User: Which surface of the target does this minibinder cover? The target is the chi subunit of DNA polymerase III from Permianibacter.

Target: MTRVDFYQLEDDSPKATLQVSCQLVQKALAAHENVYCQVPDQRTAEQLDELLWSFHPDAFIPHQVLPSKAVLNTSVAIGVGPAPDTFHAVLINLGEEIPARFERFERVLELVPAAEEARLKARGRYSYYKQRGYQLHYHQLAARKT

Starting binder: NRRLLELKRRVSRLIASAMEEGGREGLLKQLEVSLGPSPDVAKLQDAIKALPKVDDPEEQLAQIQKAVAEVIAEIKAQ

A model of the two together, with the target as the first chain:
């Protein structure tokens, strides 16, 4: 049964959310889990793409941005739409809606910026999962210094 | 540091292509053809050449990605 983890940031900058996403991707890959990053728009996809290459000098995290004409053979993918069928371990939600077909994943990671509007929308998603009996965990993250 | 970013990006694309067609030998050739000769490219080629031969394409891909990651870390430390 899908486990849902909420990560509440103290920072509402878009960069801070993307940096946490990169750390979660790296942690999931260390556990041999594939990762789909669902983003709200193409601009966010491009920003996450760039940051995955740059967020840590030693990191080499091969990934693909969808849609792509290339065969999907990386353990990490980024897209606006629903995850491809080959992804089933970790879904990172950077959007404000319940991810389509999230129940196919072992884990859903919900990222919540500090902004009040984002917190309110995330409370709606939290209630959605809770009412349906999903296992829920909540993490308060400290502000990042980089 | 933009140079290291572009190296990571381009090498990732070359690895993906080689896994579809050409394999390890195709990758070694394309690293020089696509990126040009350099000490960094030579380090990447040497690390990949040193890998054991394996039959499983997924294991081969994982070994190549790990070897490349280690070289990237070494380049940054310089």
């Amino acid at each position: 049964m899908t486990r849902v983890d909420f990560y509440q940031l103290e920072d509402d900058s878009p960069k801070a959310t993307l940096q946490v996403s990169c750390q979660l991707v790296q942690k999931a890959l260390a556990a041999h889990e594939n990762v789909y990053c669902q983003v709200p728009d193409q601009r966010t996809a491009e920003q996450l793409d760039e940051l995955l290459w740059s967020f840590h000098p030693d990191a080499f995290i091969p990934h693909q941005v969808l849609p792509s004409k290339a065969v999907l053979n990386t353990s990490v993918a980024i897209g606006v739409g629903p995850a491809p069928d080959t992804f089933h371990a970790v879904l990172i939600n950077l959007g404000e809606e319940i991810p389509a077909r999230f129940e196919r994943f072992e884990r859903v990671l919900e990222l919540v910026p500090a902004a009040e509007e984002a917190r309110l929308k995330a409370r709606g998603r939290y209630s959605y999962y809770k009412q349906r009996g999903y296992q829920l965990h909540y993490h308060q993250l400290a502000a990042r210094k980089t | 540091n933009r140079r290291l970013l572009e190296l990571k990006r381009r090498v990732s694309r070359l690895i993906a292509s080689a896994m579809e067609e050409g394999g390890r030998e195709g990758l070694l050739k394309q690293l020089e053809v696509s990126l040009g000769p350099s000490p960094d490219v030579a380090k990447l080629q040497d690390a990949i050449k040193a890998l054991p031969k394996v039959d499983d394409p997924e294991e081969q891909l994982a070994q190549i990605q790990k070897a490349v990651a280690e070289v990237i870390a070494e380049i940054k430390a310089q």

Advisor: It covers a helix bearing the target's D49, E50, W53 and S54, the following loop from H56 to P62, and loop residues V71 and N73. The binder meets this surface with helices 1 and 4. All structures and outcomes here are computed, so each verdict reflects a modelled interface and no laboratory measurement.

User: The first round is L5V. In helix 1, the binder's L5 rests against the target's W53 and S54. What happens?

Advisor: The predicted effect is positive, and L5V enters the baseline. Valine keeps both neighbors, so a smaller hydrophobic group seems sufficient, though the contacts don't explain the gain.

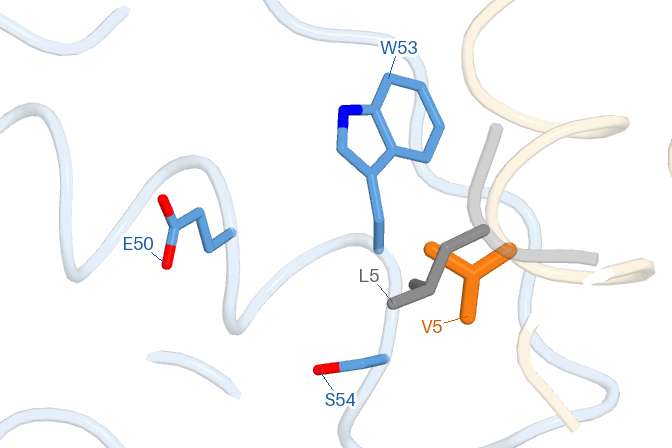
L5V beside the target's E50, W53 and S54, with the old side chain gray, the new one orange and target residues blue. In every panel, a dashed line is a polar contact in that particular model; some don't hold up in repeat predictions, and the text doesn't count them.

User: What about L4W? The binder's L4 lies against the target's P57.

Advisor: It is predicted to be strongly deleterious, and leucine stays. No reliable binding arrangement emerges, so the new contacts are unknown. The indole may be too large to fit beside this loop.

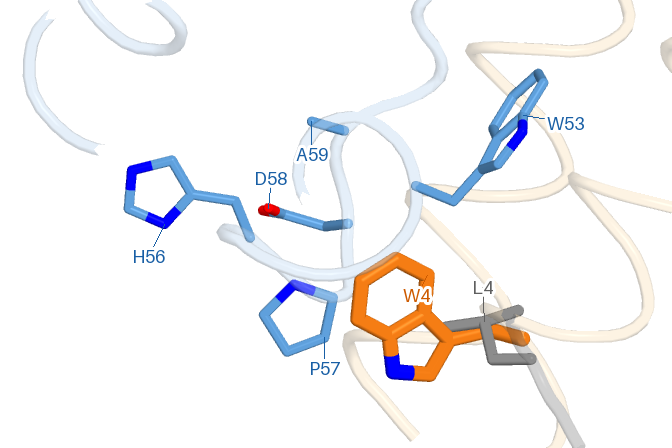
L4W, overlaid on the earlier design's pose, near the target's W53 and H56 to A59.

User: Further along helix 1, the binder's I15 touches the target's F60. How does I15Y fare?

Advisor: This mutation is expected to reduce affinity sharply and is dropped. The placement of the binder becomes uncertain, perhaps because a long, rigid ring cannot fit where isoleucine sits.

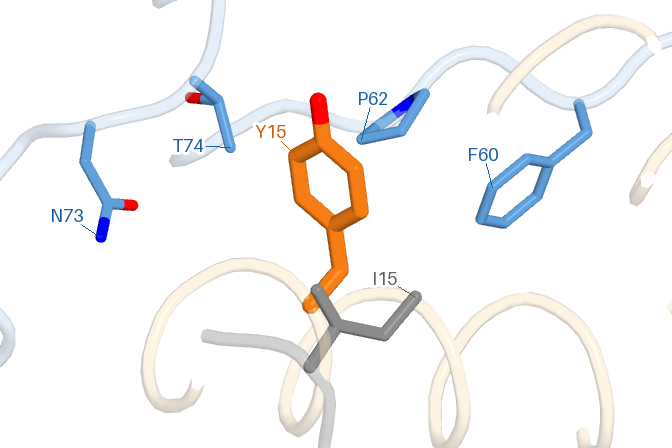
I15Y with the target's F60, P62, N73 and T74.

User: Next is R9A. The binder's R9 forms a salt bridge with the target's D49 and leans on W53.

Advisor: The computed result is highly unfavorable, so arginine remains. The complex has no dependable predicted geometry. Alanine cannot pair with an acid and offers W53 less surface, which this baseline may be unable to afford.

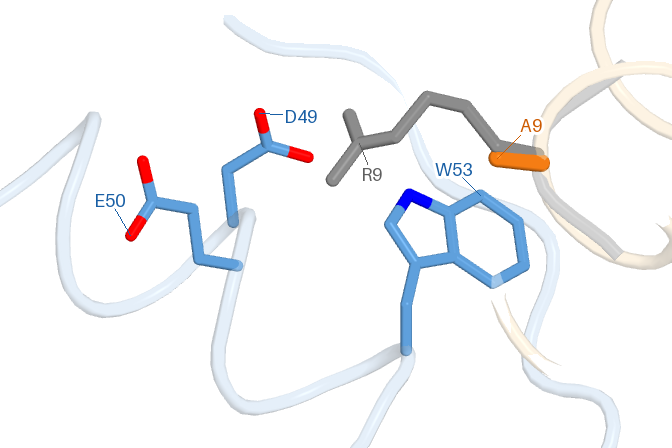
R9A, superposed on the earlier design's pose, with the target's D49, E50 and W53.

User: In helix 4, the binder's Q65 meets the target's P62. What does Q65H do?

Advisor: It is predicted to be beneficial and is carried forward. Histidine still meets P62, and the binder's I72 gains contact with the target's D58. A flat ring plausibly sits against proline better than a flexible amide does.

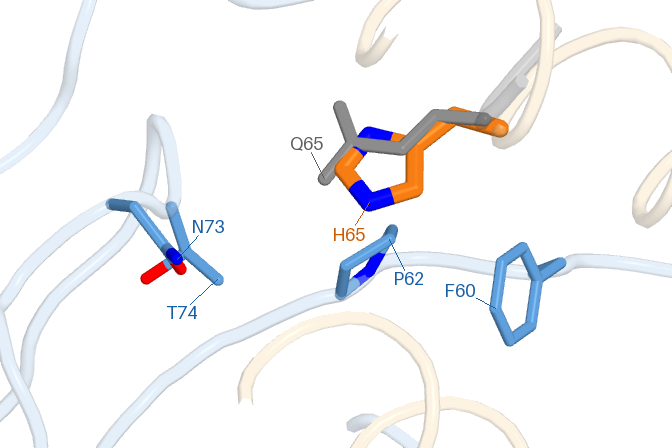
Q65H with the target's F60, P62, N73 and T74.

User: And S12Y? The binder's S12 sits against the target's W53 and F60.

Advisor: The predicted effect is negative, so serine stays. Tyrosine keeps those neighbors, reaches P62 and hydrogen bonds to the backbone of H63, while the binder's H65 picks up F60. However, the binder's A16 loses its hydrogen bond to N73, and its E20 loses hold of V71. The ring may wedge that end of helix 1 away from the target.

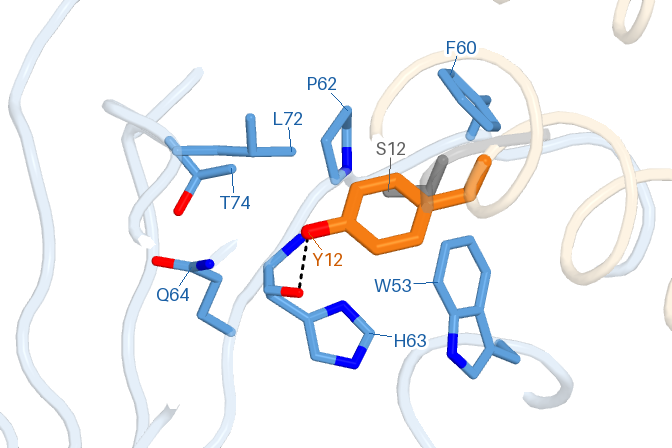
S12Y among the target's W53, F60, P62, H63, Q64, L72 and T74.

User: The binder's M19 only grazes the target's N73. What comes of M19S?

Advisor: It is computed to be unfavorable and is set aside. Serine hydrogen bonds to N73, and the binder's E20 reaches A70, but the binder's A16 loses its backbone bond to N73 and its I72 leaves D58. The new bond appears to replace an existing one, with packing lost as well.

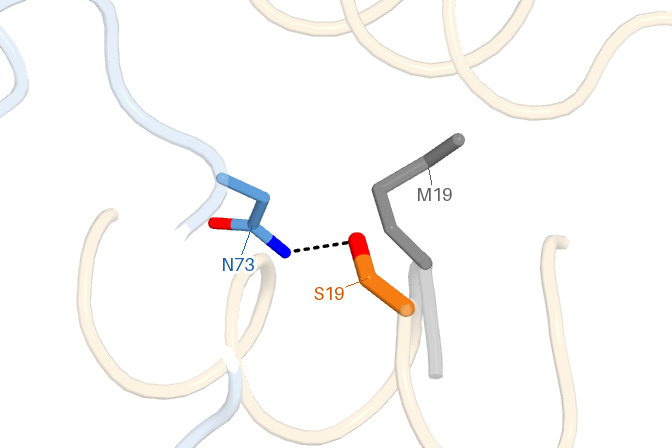
M19S beside the target's N73.

User: What about A69M in helix 4, where the binder's alanine touches the target's F60?

Advisor: Affinity is expected to fall, so A69 is retained. Methionine still touches F60, and the binder's E20 gains A70. The contacts show no clear cause, though the longer chain finds no new partner and may crowd the ring.

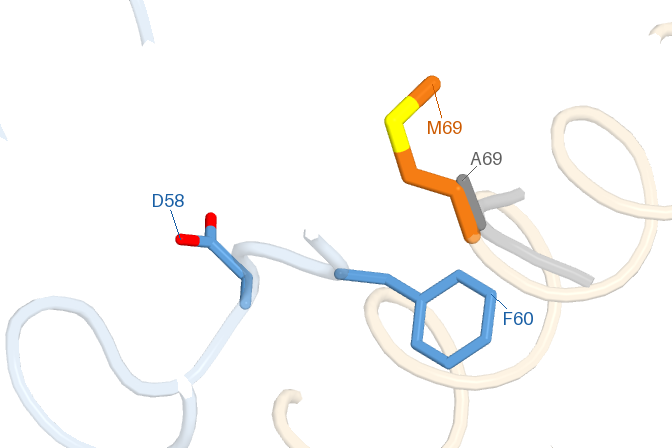
A69M with the target's D58 and F60.

User: Now K8M. The binder's K8 hydrogen bonds to the target's backbone at W53, H56, P57 and A59, and lies against W53, A59 and F60.

Advisor: The predicted effect is strongly negative, and lysine stays. Methionine keeps contact with W53 and F60 but makes none of those hydrogen bonds. The binder's K76 gains a bond to the P57 backbone, while both it and I72 lose contact with D58. Lysine's ammonium group probably satisfies a cluster of backbone carbonyls, which a nonpolar chain cannot do.

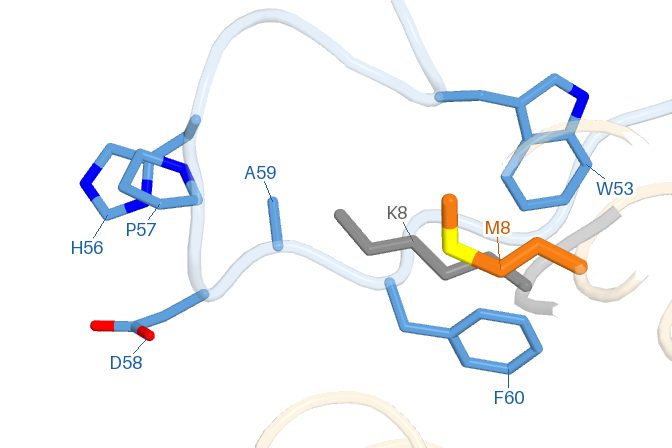
K8M with the target's W53 and the loop from H56 to F60.

User: The binder's A16 makes a backbone hydrogen bond with the target's N73. How does A16V do?

Advisor: It is expected to enhance affinity and joins the baseline. Valine preserves the bond and nestles against the target's Q64 and N73. Its short branches likely fill spare room without displacing the helix.

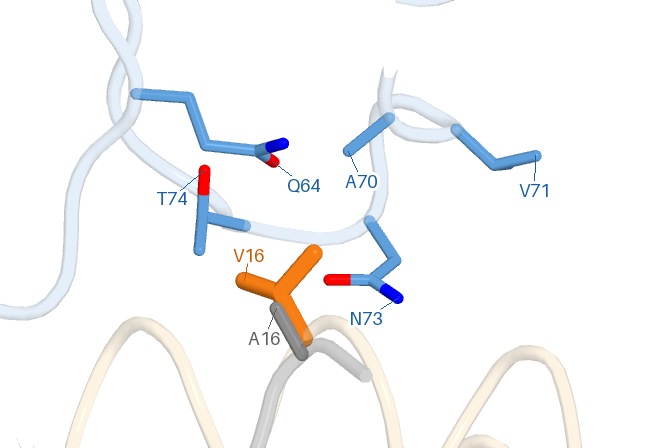
A16V with the target's Q64, A70, V71, N73 and T74.

User: In this baseline, the binder's E20 rests on the target's V71. What about E20M?

Advisor: The mutation is predicted to be deleterious, so glutamate remains. Methionine touches V71 too, leaving no obvious explanation in the contacts. A polar group may suit this probably exposed edge better.

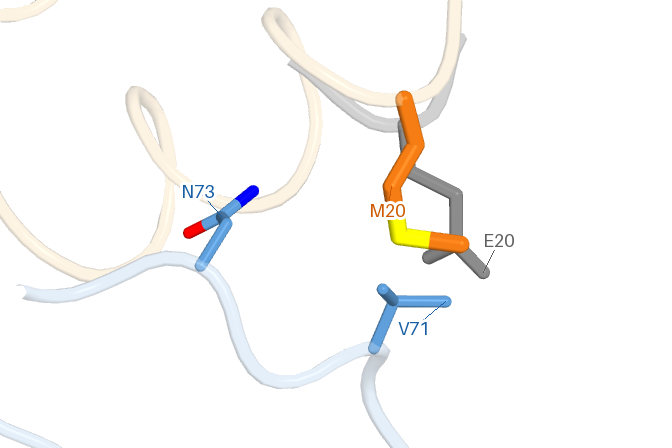
E20M near the target's V71 and N73.

User: Near the end of helix 4, the binder's K76 lies against the target's P57 and D58. What happens with K76A?

Advisor: This one is computed to be favorable and is kept. Alanine retains both neighbors, and the binder's I72 shifts from D58 to F60. Lysine has no salt bridge with D58 to lose, and trimming it may let the helix settle into better hydrophobic contact.

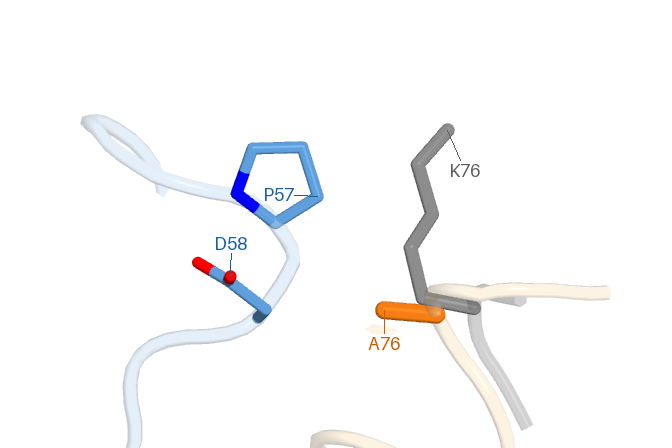
K76A with the target's P57 and D58.

User: The binder's E20 now touches the target's A70 and V71 and hydrogen bonds to the V71 backbone. What does E20N do?

Advisor: It is predicted to be neutral, leaving the baseline unchanged. Asparagine keeps only the packing against V71, which suggests that the hydrogen bond, the A70 contact and the charge contribute little.

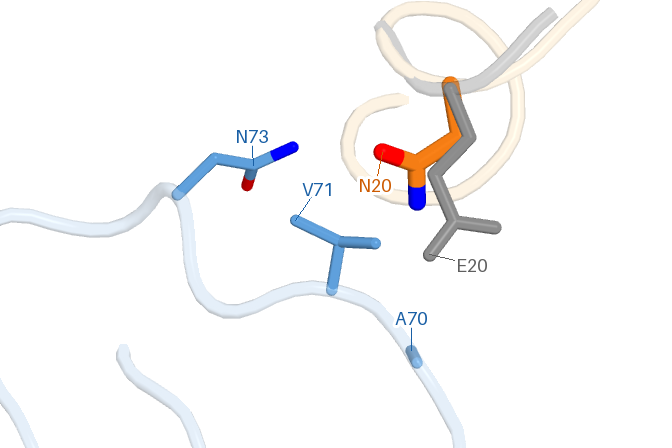
E20N with the target's A70, V71 and N73.

User: What about R9S? Here the binder's R9 forms salt bridges with the target's D49 and E50 and lies against W53.

Advisor: Little change in affinity is expected, and R9 stays. Serine touches W53 without the salt bridges, so this baseline apparently manages without them.

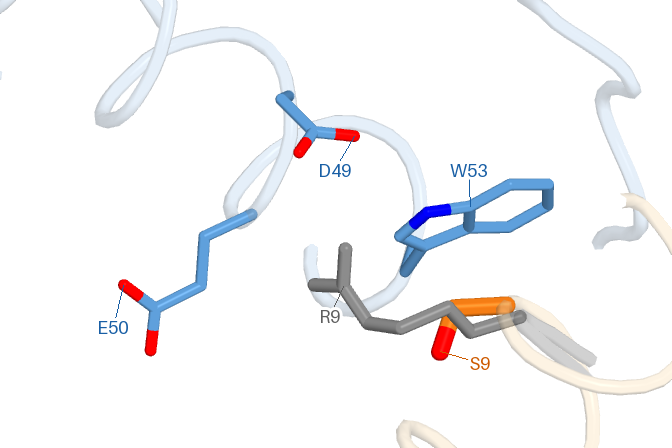
R9S with the target's D49, E50 and W53.

User: And R9G, removing the side chain that meets those same residues?

Advisor: The predicted effect is negligible, and the baseline stands. Glycine merely brushes W53, implying that even the packing at this position is dispensable here.

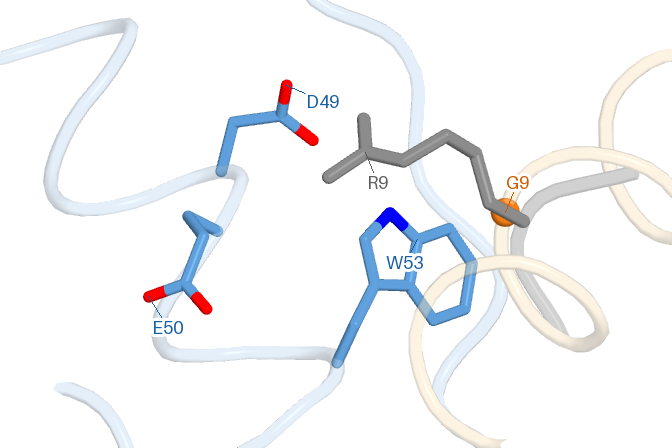
R9G beside the target's D49, E50 and W53.

User: What does R9A do on this baseline, again replacing the arginine that meets D49, E50 and W53?

Advisor: This time it is predicted to be neutral, and it is not adopted. Alanine keeps contact with W53. Since its earlier, severe setback, the baseline has gained Q65H, A16V and K76A. Together they may steady the interface enough to spare the salt bridges, although the difference cannot be assigned to any one of them.

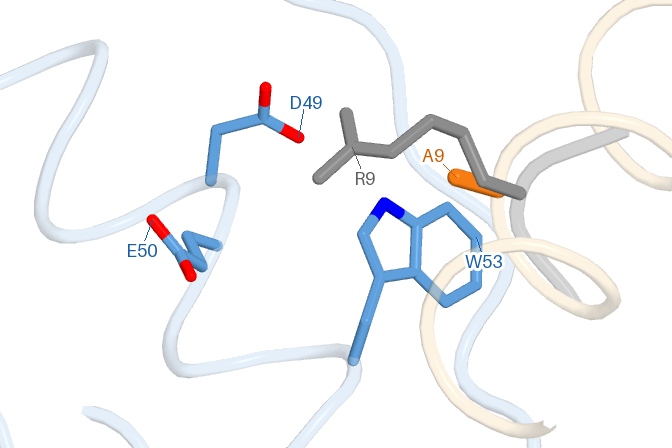
R9A near the target's D49, E50 and W53.

User: How about E20D, shortening the binder's glutamate that touches A70 and V71 and bonds to the V71 backbone?

Advisor: The computed outcome is essentially unchanged, so E20 stays. Aspartate retains only the packing against V71. With asparagine tolerated and methionine disfavored, polarity seems to matter more than length or charge.

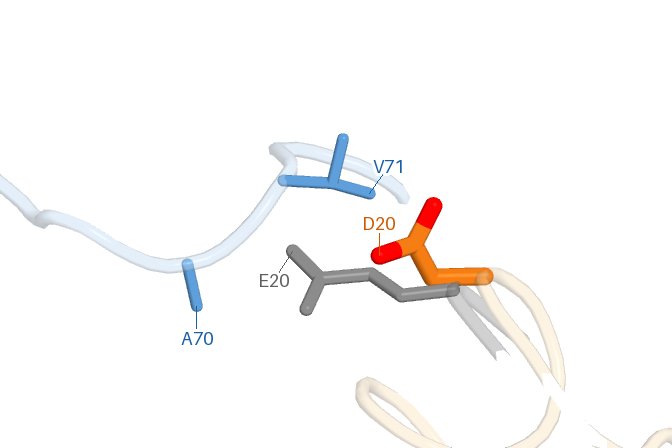
E20D with the target's A70 and V71.

User: And R9Y, putting a ring where the binder's arginine pairs with D49 and E50 and touches W53?

Advisor: It is expected to reduce affinity and is discarded. Tyrosine touches W53 without the salt bridges. Small residues give those up at no evident cost on this baseline, so the likelier problem is a bulky, rigid ring beside W53 and the acids.

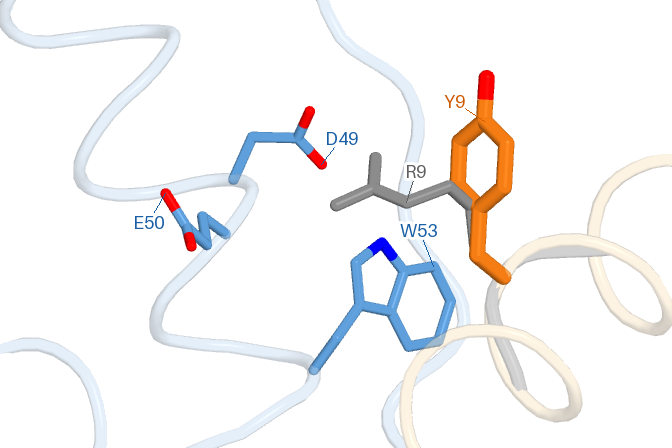
R9Y with the target's D49, E50 and W53.

User: Which design comes out best overall?

Advisor: The one carrying L5V, Q65H, A16V and K76A. It is predicted to bind far better than the starting design, with a confidently modelled interface.

Final binder: NRRLVELKRRVSRLIVSAMEEGGREGLLKQLEVSLGPSPDVAKLQDAIKALPKVDDPEEQLAQIHKAVAEVIAEIAAQ

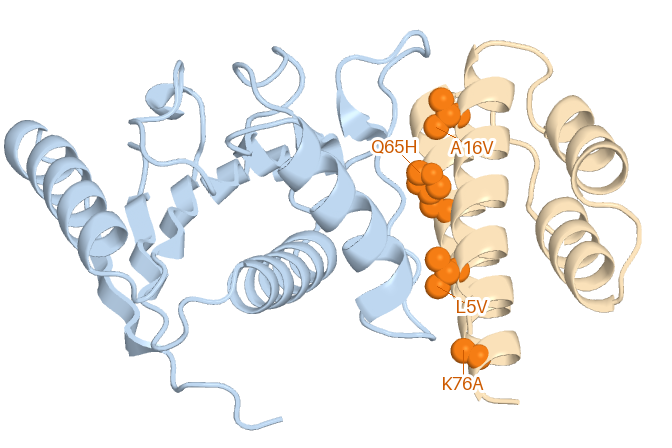
The whole final complex, with the target pale blue, the binder pale orange and side chains that differ from the start as orange spheres.

User: What does this target want from a binder?

Advisor: The predictions favor a lysine at binder position 8, bonding to the target's backbone from W53 to A59, with compact side chains around it. The target's W53 is covered by the binder's V5, K8, R9 and S12, and its F60 by K8, S12, V68, A69 and I72. Toward the edges, they favor valine at binder position 16 against Q64 and N73, histidine at 65 against P62, and alanine at 76 against P57 and D58.

Binder position 20 appears to prefer a polar residue. Arginine at 9 complements the target's D49 and E50 and is the safer choice, since small replacements are tolerated in the later baseline but alanine is very costly in the earlier one.

The predictions disfavor large aromatics at binder positions 4, 9, 12 and 15, methionine at 8, 20 and 69, and serine at 19. They also suggest preserving the backbone hydrogen bond from binder position 16 to the target's N73, because both mutations that gain a new bond while losing this one are computed to be unfavorable.